Mutating a nanobody against a Pseudomonadota heme-binding protein

Target, the heme-binding protein: MMTLTLEQARRAVDCALELADTRYTQRPLSAAVCDAHGELLSFARMDNAKLLTIELTQRKARTSSRLGCTTQAFLQRLQKESLDISYFADPRFTALPGGVPILHNGKCLGAVAVGGLSAQEDHDAAMAVAECLLKEIAE

Starting nanobody, numbered sequentially along the chain: QVQLVESGGGLVQAGGSLRLSCAASGIKVSRYNMAWYRQDPGKQRALVARITIFDDIKYDDSVKGRFTISRDNAKNTVHLQMNSLKPEDTAVYYCNAYTFATKGEYWGQGTQVTVSS

The two are predicted to dock like this:
């Protein structure tokens, strides 16, 4: 059964750091990758990244992995259906955009997340990191 | 041990073409920002073309439309197709691999390109 490896998770975090350098003018960010259970595999915080992003980025990855959707989509669902996040019975969930699931052959292998940019930029960056990881898996 | 080995340089008449190749070992070109730099005598190396790990491409203004950078992940090579060559393109050309995440940087030994009028 296919699972994300530590090596793949570390490469995905490095991909996020490259993205900060190439597309976001080295604005400081945090990146997290978790497994299919929502448990952390790898995390990095750039120098001067906001301390808030340490926990929040990991929660974005956890939430996205366990729900199988982006945290942006989760936020939209909570708003549209008038749901409270506490109804999901996980105190480590967040609906802040920036979490993206790794979907491969109809299965969620885990998730990647970015924190420290704007909400939309965190989402866009996490999407690019997810693409980078999926490309490596296909190799 | 990481090596970048350039080939394909040489002497060519103005208006001609050359294709530079950079063969990498010890790294995967898909995981590095890859670039070609040139060096004129007494000057610092200058960026000619770069392709990031996200396939974002940048060219120096003087070569736009004439040069094309490409990456072949399967062969682990990077290429610079140089068309419509001019005498001012004469320089030593270097392959470069760089990643911000680890501050890893590698250079090839360079290949001479000479464009005669």
């Amino acid at each position: 059964m296919m699972t994300l490896t530590l090596e793949q998770a570390r490469r995905a975090v490095d991909c996020a750091l490259e993205l900060a350098d190439t597309r976001y003018t080295q604005r400081p960010l945090s990146a997290a990758v978790c497994d299919a259970h929502g448990e952390l595999l790898s995390f990095a915080r750039m120098d001067n990244a906001k301390l808030l992003t340490i926990e929040l980025t990991q929660r974005k990855a956890r939430t996205s992995s366990r729900l199988g959707c982006t945290t942006q989509a989760f936020l939209q669902r909570l708003q549209k259906e008038s749901l409270d996040i506490s109804y999901f019975a996980d105190p480590r969930f967040t609906a802040l955009p920036g979490g993206v699931p790794i979907l491969h052959n109809g299965k969620c292998l885990g998730a990647v997340a970015v924190g420290g940019l704007s909400a939309q930029e965190d989402h866009d960056a996490a999407m690019a990191v997810a693409e980078c990881l999926l490309k490596e898996i296909a190799e | 041990q990481v090596q970048l080995v350039e080939s394909g340089g040489g002497l060519v008449q103005a208006g001609g073409s050359l294709r530079l190749s950079c063969a990498a070992s010890g790294i995967k070109v898909s995981r590095y920002n890859m670039a070609w730099y040139r060096q004129d005598p007494g000057k610092q190396r200058a960026l000619v073309a770069r392709i990031t790990i996200f396939d974002d491409i940048k060219y120096d203004d003087s070569v736009k439309g004439r040069f094309t950078i490409s990456r072949d992940n399967a062969k682990n090579t990077v290429h610079l197709q140089m068309n419509s060559l001019k005498p001012e393109d004469t320089a030593v050309y270097y392959c470069n691999a760089y990643t911000f995440a680890t501050k890893g940087e590698y250079w090839g030994q360079g290949t001479q390109v000479t464009v005669s009028s």

All structures and binding changes here are computed predictions, not measurements.

Trial 1. F54→D + T99→P + F100→W is predicted to weaken binding greatly relative to the starting nanobody, our first template. In the template, F54 of CDR2 lies against target C15, E18 and L19. In CDR3, T99 hydrogen-bonds to target E18, while F100 rests on L17, D21, Q26 and M46 and bonds to E18 through its backbone. The variant cannot be placed reliably. An acid beside E18, a backbone-constraining proline and a larger ring could each be responsible.

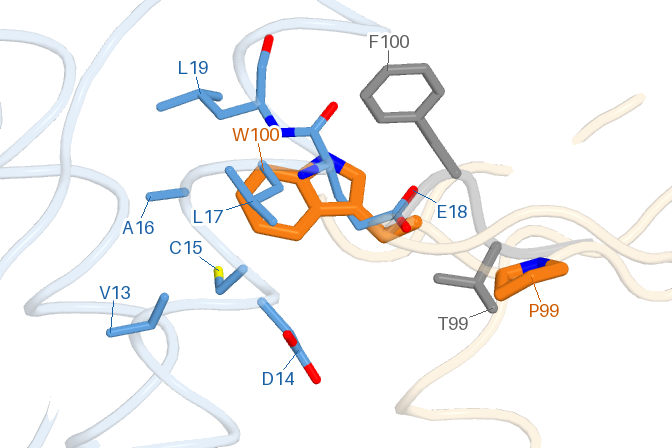
F100→W and T99→P laid onto the template's pose near target residues V13 through L19, with old side chains gray, new ones orange and the target's residues blue. Throughout, dashed lines are the polar contacts of just the one model drawn; the description keeps to bonds found in a majority of the models.

Trial 2. N33→V + G104→L gives a predicted gain and becomes the template. In CDR1, N33 hydrogen-bonded to target E18, whereas valine only grazes E18 and T22, so that bond appears dispensable. Position 104 in CDR3 makes no lasting target contact as either residue. The contacts do not explain the gain, and neither mutation can be credited alone.

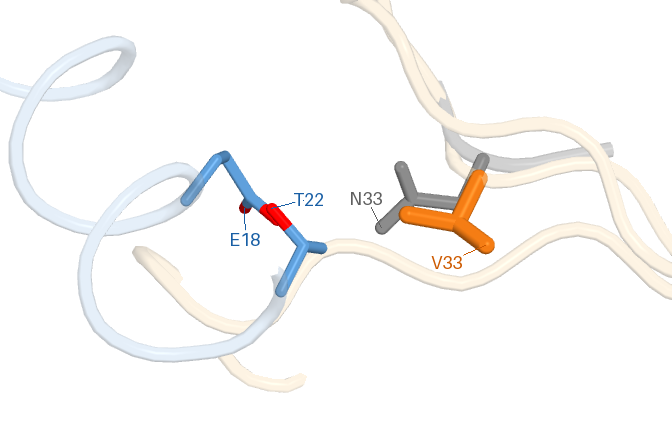
N33→V beside target E18 and T22.

Trial 3. F100→Y + L104→E brings a large predicted loss, and the template stays. No dependable pose emerges. Tyrosine adds a hydroxyl to the ring that sits among target L17, D21, Q26 and M46, where it may lack room or a partner. L104 was not engaging the target, but glutamate there adds negative charge to a loop facing an acidic helix, so either mutation could be at fault.

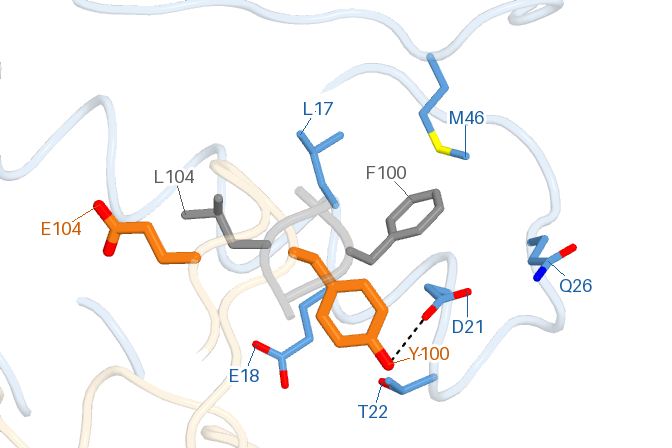
F100→Y and L104→E with target L17, E18, D21, T22, Q26 and M46.

Trial 4. With D56→G + Y98→W, the nanobody is predicted to bind far more weakly, and the pair is dropped. Glycine removes the salt bridge from D56 in CDR2 to target R23 and may loosen the loop. Y98 in CDR3 had no persistent target contact, though a bulkier ring could disturb its neighbors. The variant's placement is too uncertain to tell these effects apart.

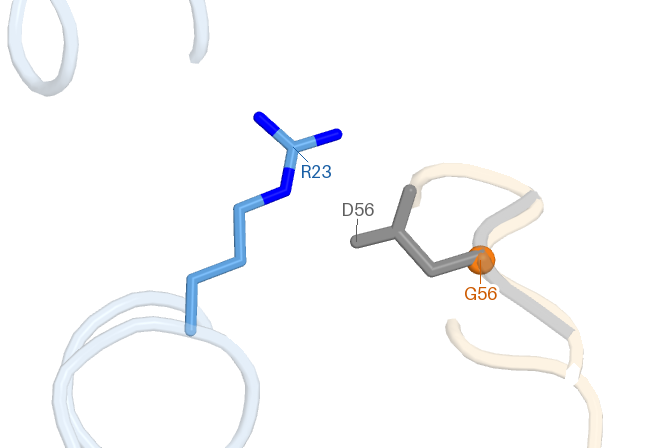
D56→G laid onto the template's pose beside target R23.

Trial 5. V33→I + T52→V + F54→M is predicted to weaken binding sharply and is not kept. The mutations look conservative, yet the model finds no convincing way to seat the variant. In the template, V33 skims target E18 and T22, T52 of CDR2 rests on T22, and F54 spans C15, E18, L19, R23 and A128. A flexible methionine may cover that patch less well than a flat ring, although the added bulk at 33 and the lost hydroxyl at 52 are also candidates.

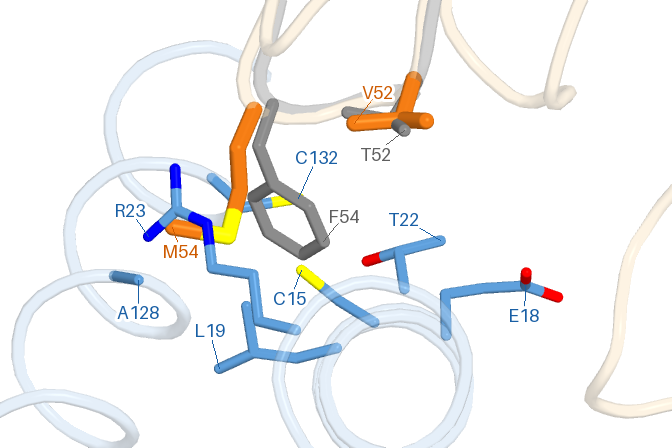
F54→M and T52→V laid onto the template's pose near target C15, E18, L19, T22, R23 and A128.

Trial 6. R31→E + D56→M produces a large predicted loss, leaving the template unchanged. R31 in CDR1 lay against target R11, an awkward meeting of like charges, but also formed a salt bridge with E136. Glutamate might suit R11, yet it would repel E136, while methionine at 56 gives up the charge pairing with R23. Losing these salt bridges is a plausible cause, though there is no trustworthy pose to check.

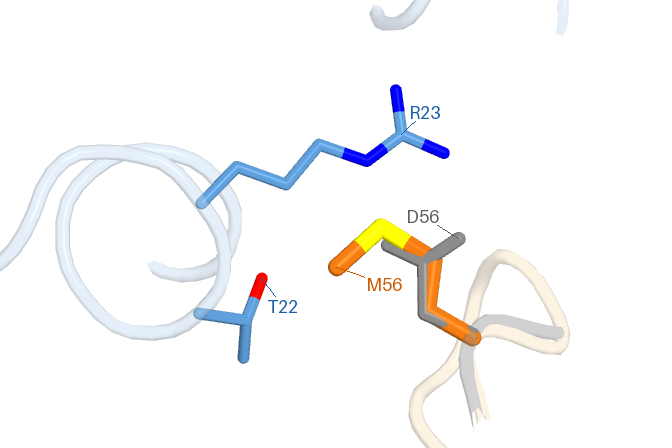
D56→M laid onto the template's pose beside target T22 and R23.

Trial 7. I57→T + T102→R + E105→L is predicted to strengthen binding, and all three pass into the template. T102 in CDR3 had no stable hold on the target, but arginine reaches D14 and forms a salt bridge, despite the like charge of nearby R10. The nanobody's A101 also settles against target E18. Positions 57 in CDR2 and 105 in CDR3 stay out of regular contact. The new bridge is the most visible explanation, although removing the negative charge of E105 could also help.

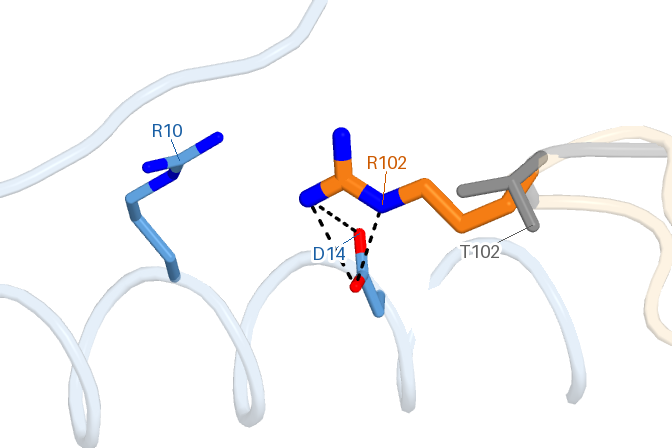
T102→R with target R10 and D14.

Trial 8. T99→R + R102→Y gives a plain predicted loss and is set aside. The salt bridge to target D14 moves from position 102 to R99, and Y102 lies against D14 and hydrogen-bonds to it. R31, which no longer bridges to target E136 in the template, does so again. However, the bond from T99 to E18 goes, as does the contact between A101 and E18. This suggests that extra attention to D14 does not make up for a looser fit around E18.

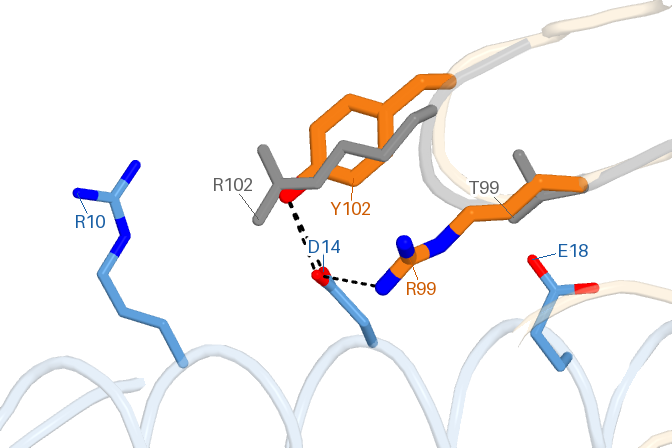
R102→Y and T99→R near target R10, D14 and E18.

Trial 9. The F54→H + F100→I variant is predicted to bind more weakly, so the template stands. Histidine keeps target C15 and L19 and picks up A128, but leaves E18 and R23. Isoleucine preserves the backbone bond to E18 and touches E18 and D21, without reaching L17, Q26 or M46. T99 also loses its bond to E18. The nanobody gains salt bridges from K28 to target E139 and from R31 to E136, but these apparently cannot replace the coverage of the phenyl rings.

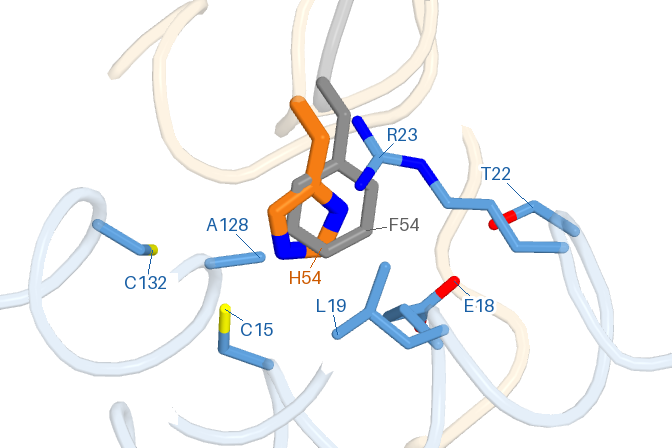
F54→H among target C15, E18, L19, T22, R23, A128 and C132.

Trial 10. R31→Y + Y98→R leads to a large predicted loss and is not carried forward. Tyrosine would relieve the repulsion between R31 and target R11. Y98 only brushed target D21, and arginine might seem a natural partner for that acid. The model nevertheless cannot settle on a pose, and this trial alone does not say which mutation is responsible.

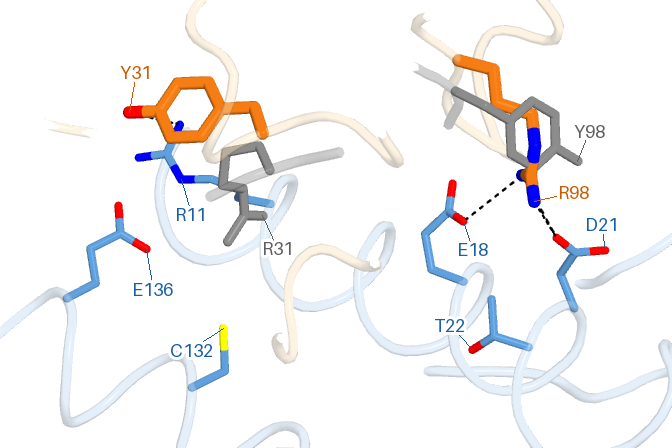
R31→Y and Y98→R with target R11, E18, D21, T22, C132 and E136.

Trial 11. For Y98→K + R102→W, the result is a steep predicted loss, and the template is retained. Tryptophan cannot reproduce the salt bridge from R102 to target D14, and lysine removes the ring at the fringe of D21. Once again, replacing Y98 coincides with an unresolved pose. The tyrosine may support the shape of CDR3, which would matter more than its faint target contact suggests.

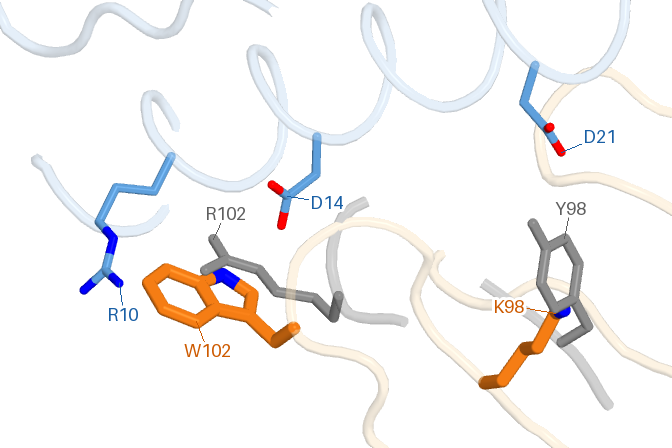
R102→W and Y98→K near target R10, D14 and D21.

Trial 12. T52→V + I53→H is predicted to weaken binding substantially and is discarded. Locally, CDR2 looks well served: valine touches target E18 as well as T22, and histidine keeps isoleucine's contacts with C15 and E18, adds C132 and hydrogen-bonds to E18. But the nanobody shifts. S30 and R31 engage target E139 and R31 leans on E136, while F54 leaves E18 and R23 and T99 loses its bond to E18. The new contacts seem to come at the expense of the central fit.

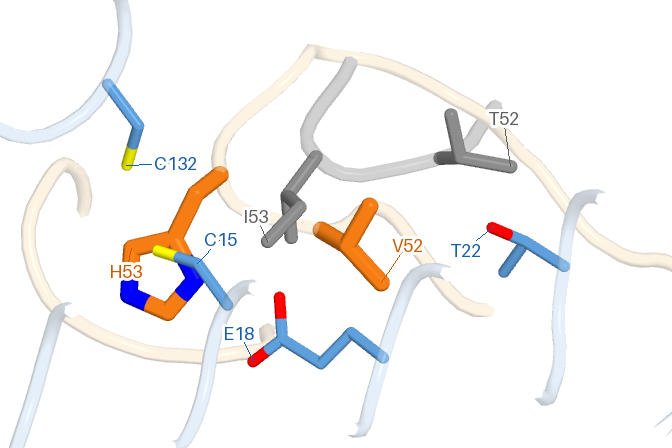
I53→H and T52→V with target C15, E18, T22 and C132.

Trial 13. R31→Y + T99→M yields a predicted gain and becomes the template. Y31 lies against target R11 without the charge repulsion, and it both touches and hydrogen-bonds to E136. M99 gives up threonine's bond to E18 and only skirts R11, D14 and E18, while F54 slips off C15. The contacts make tyrosine the likelier contributor, though it is not tested alone. Its acceptance here also points to Y98→R as the probable trouble in trial 10.

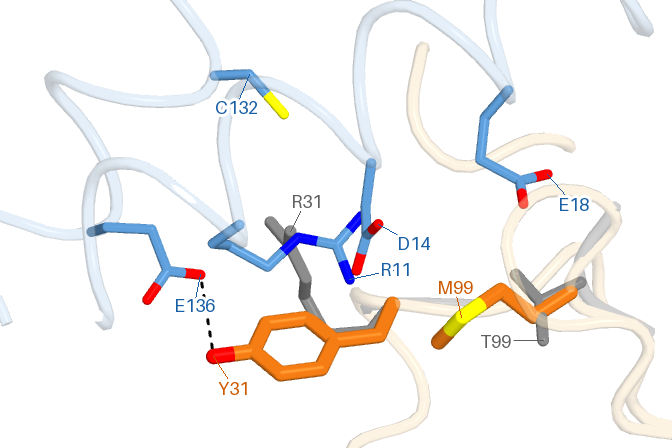
R31→Y and T99→M near target R11, D14, E18, C132 and E136.

Trial 14. Y98→E + A101→L is predicted to bind far more weakly and goes no further. A101 in CDR3 fits against target D14, L17 and E18, with its backbone bonded to E18, so leucine may be too large for such a close approach. Glutamate at 98 removes the ring and puts an acid near target D21. With no reliable pose, both explanations remain open.

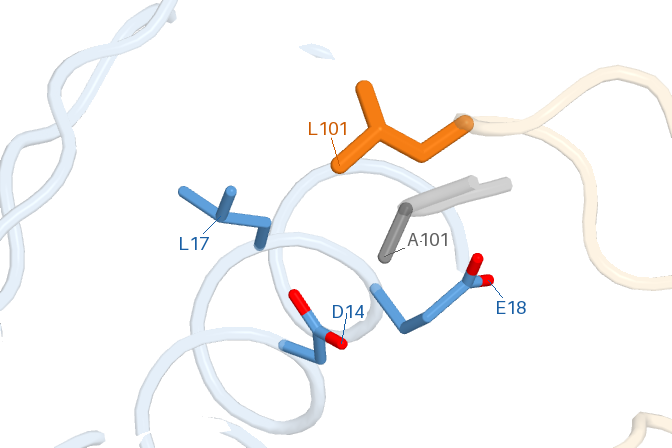
A101→L against target D14, L17 and E18.

Trial 15. F54→Y + A101→M causes a large predicted loss, and the template holds. Y54 hydrogen-bonds to the backbone of target C15 and contacts C15, L19, R23 and A128, but no longer E18. M101 keeps the backbone bond to E18 and touches D14 and L17, yet also loses its packing against E18. Elsewhere, Y31 lets go of E136 and F100 of L17. The larger side chains may nudge the nanobody enough to loosen both edges of the interface.

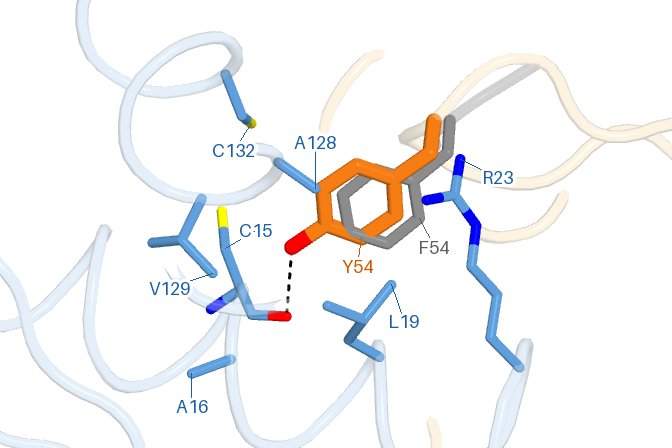
F54→Y among target C15, A16, L19, R23, A128, V129 and C132.

Trial 16. With I53→R + R102→I there is a large predicted loss, and neither is adopted. R53 forms salt bridges with target D14 and E18, stays against C15 and bonds to E18 through its backbone, while T52 and F54 gain contacts. CDR3 fares worse: I102 only grazes R10 and D14, and F100 loses both Q26 and its backbone bond to E18. Y31 loses its hydrogen bond to E136 too. As in trial 8, reaching D14 from another position does not appear to substitute for the template's arrangement.

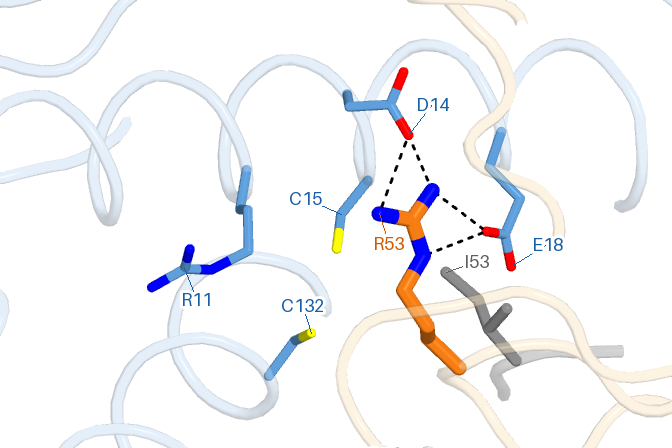
I53→R with target R11, D14, C15, E18 and C132.

The best design is the template from trial 13, which carries R31→Y + N33→V + I57→T + T99→M + T102→R + G104→L + E105→L. It has a confidently modelled interface and is predicted to bind far more tightly than the starting nanobody.

Final nanobody: QVQLVESGGGLVQAGGSLRLSCAASGIKVSYYVMAWYRQDPGKQRALVARITIFDDTKYDDSVKGRFTISRDNAKNTVHLQMNSLKPEDTAVYYCNAYMFARKLLYWGQGTQVTVSS

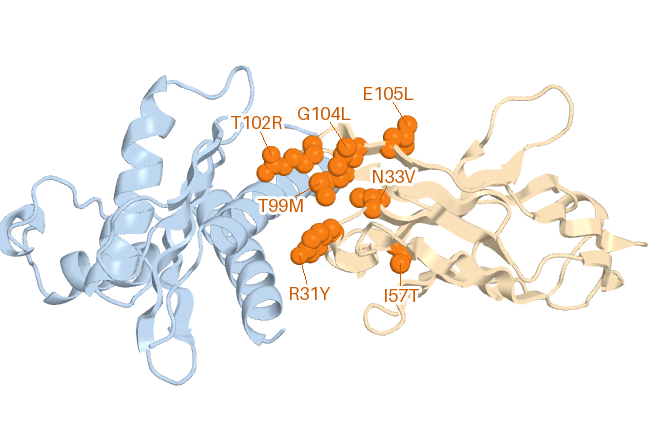
The final complex, with the target pale blue, the nanobody pale orange and the side chains that differ from the start as orange spheres.

The predictions favor a binder that fits closely along the target helix around E18. In CDR3, that means phenylalanine at 100 reaching L17, D21, Q26 and M46, a small alanine at 101, and backbone bonds from both to E18. Side-chain bonds to E18 from 33 and 99 appear expendable. In CDR2, the preferred set is threonine at 52 on T22, isoleucine at 53 on C15 and E18, and phenylalanine at 54 on E18, L19 and R23. Complementary charges flank this center, with the nanobody's R102 meeting target D14, D56 meeting R23 and K28 meeting E139. Between target R11 and E136, a neutral tyrosine at 31 is favored.

The predictions argue against replacing either phenylalanine, even with tyrosine, enlarging A101, putting polar or charged residues at 53, or giving up D56 or R102. Y98 also seems best left alone despite its slight contact. Because the mutations always come in groups, these preferences are inferences, but new polar contacts repeatedly accompany a predicted loss when the existing fit around E18 is disturbed.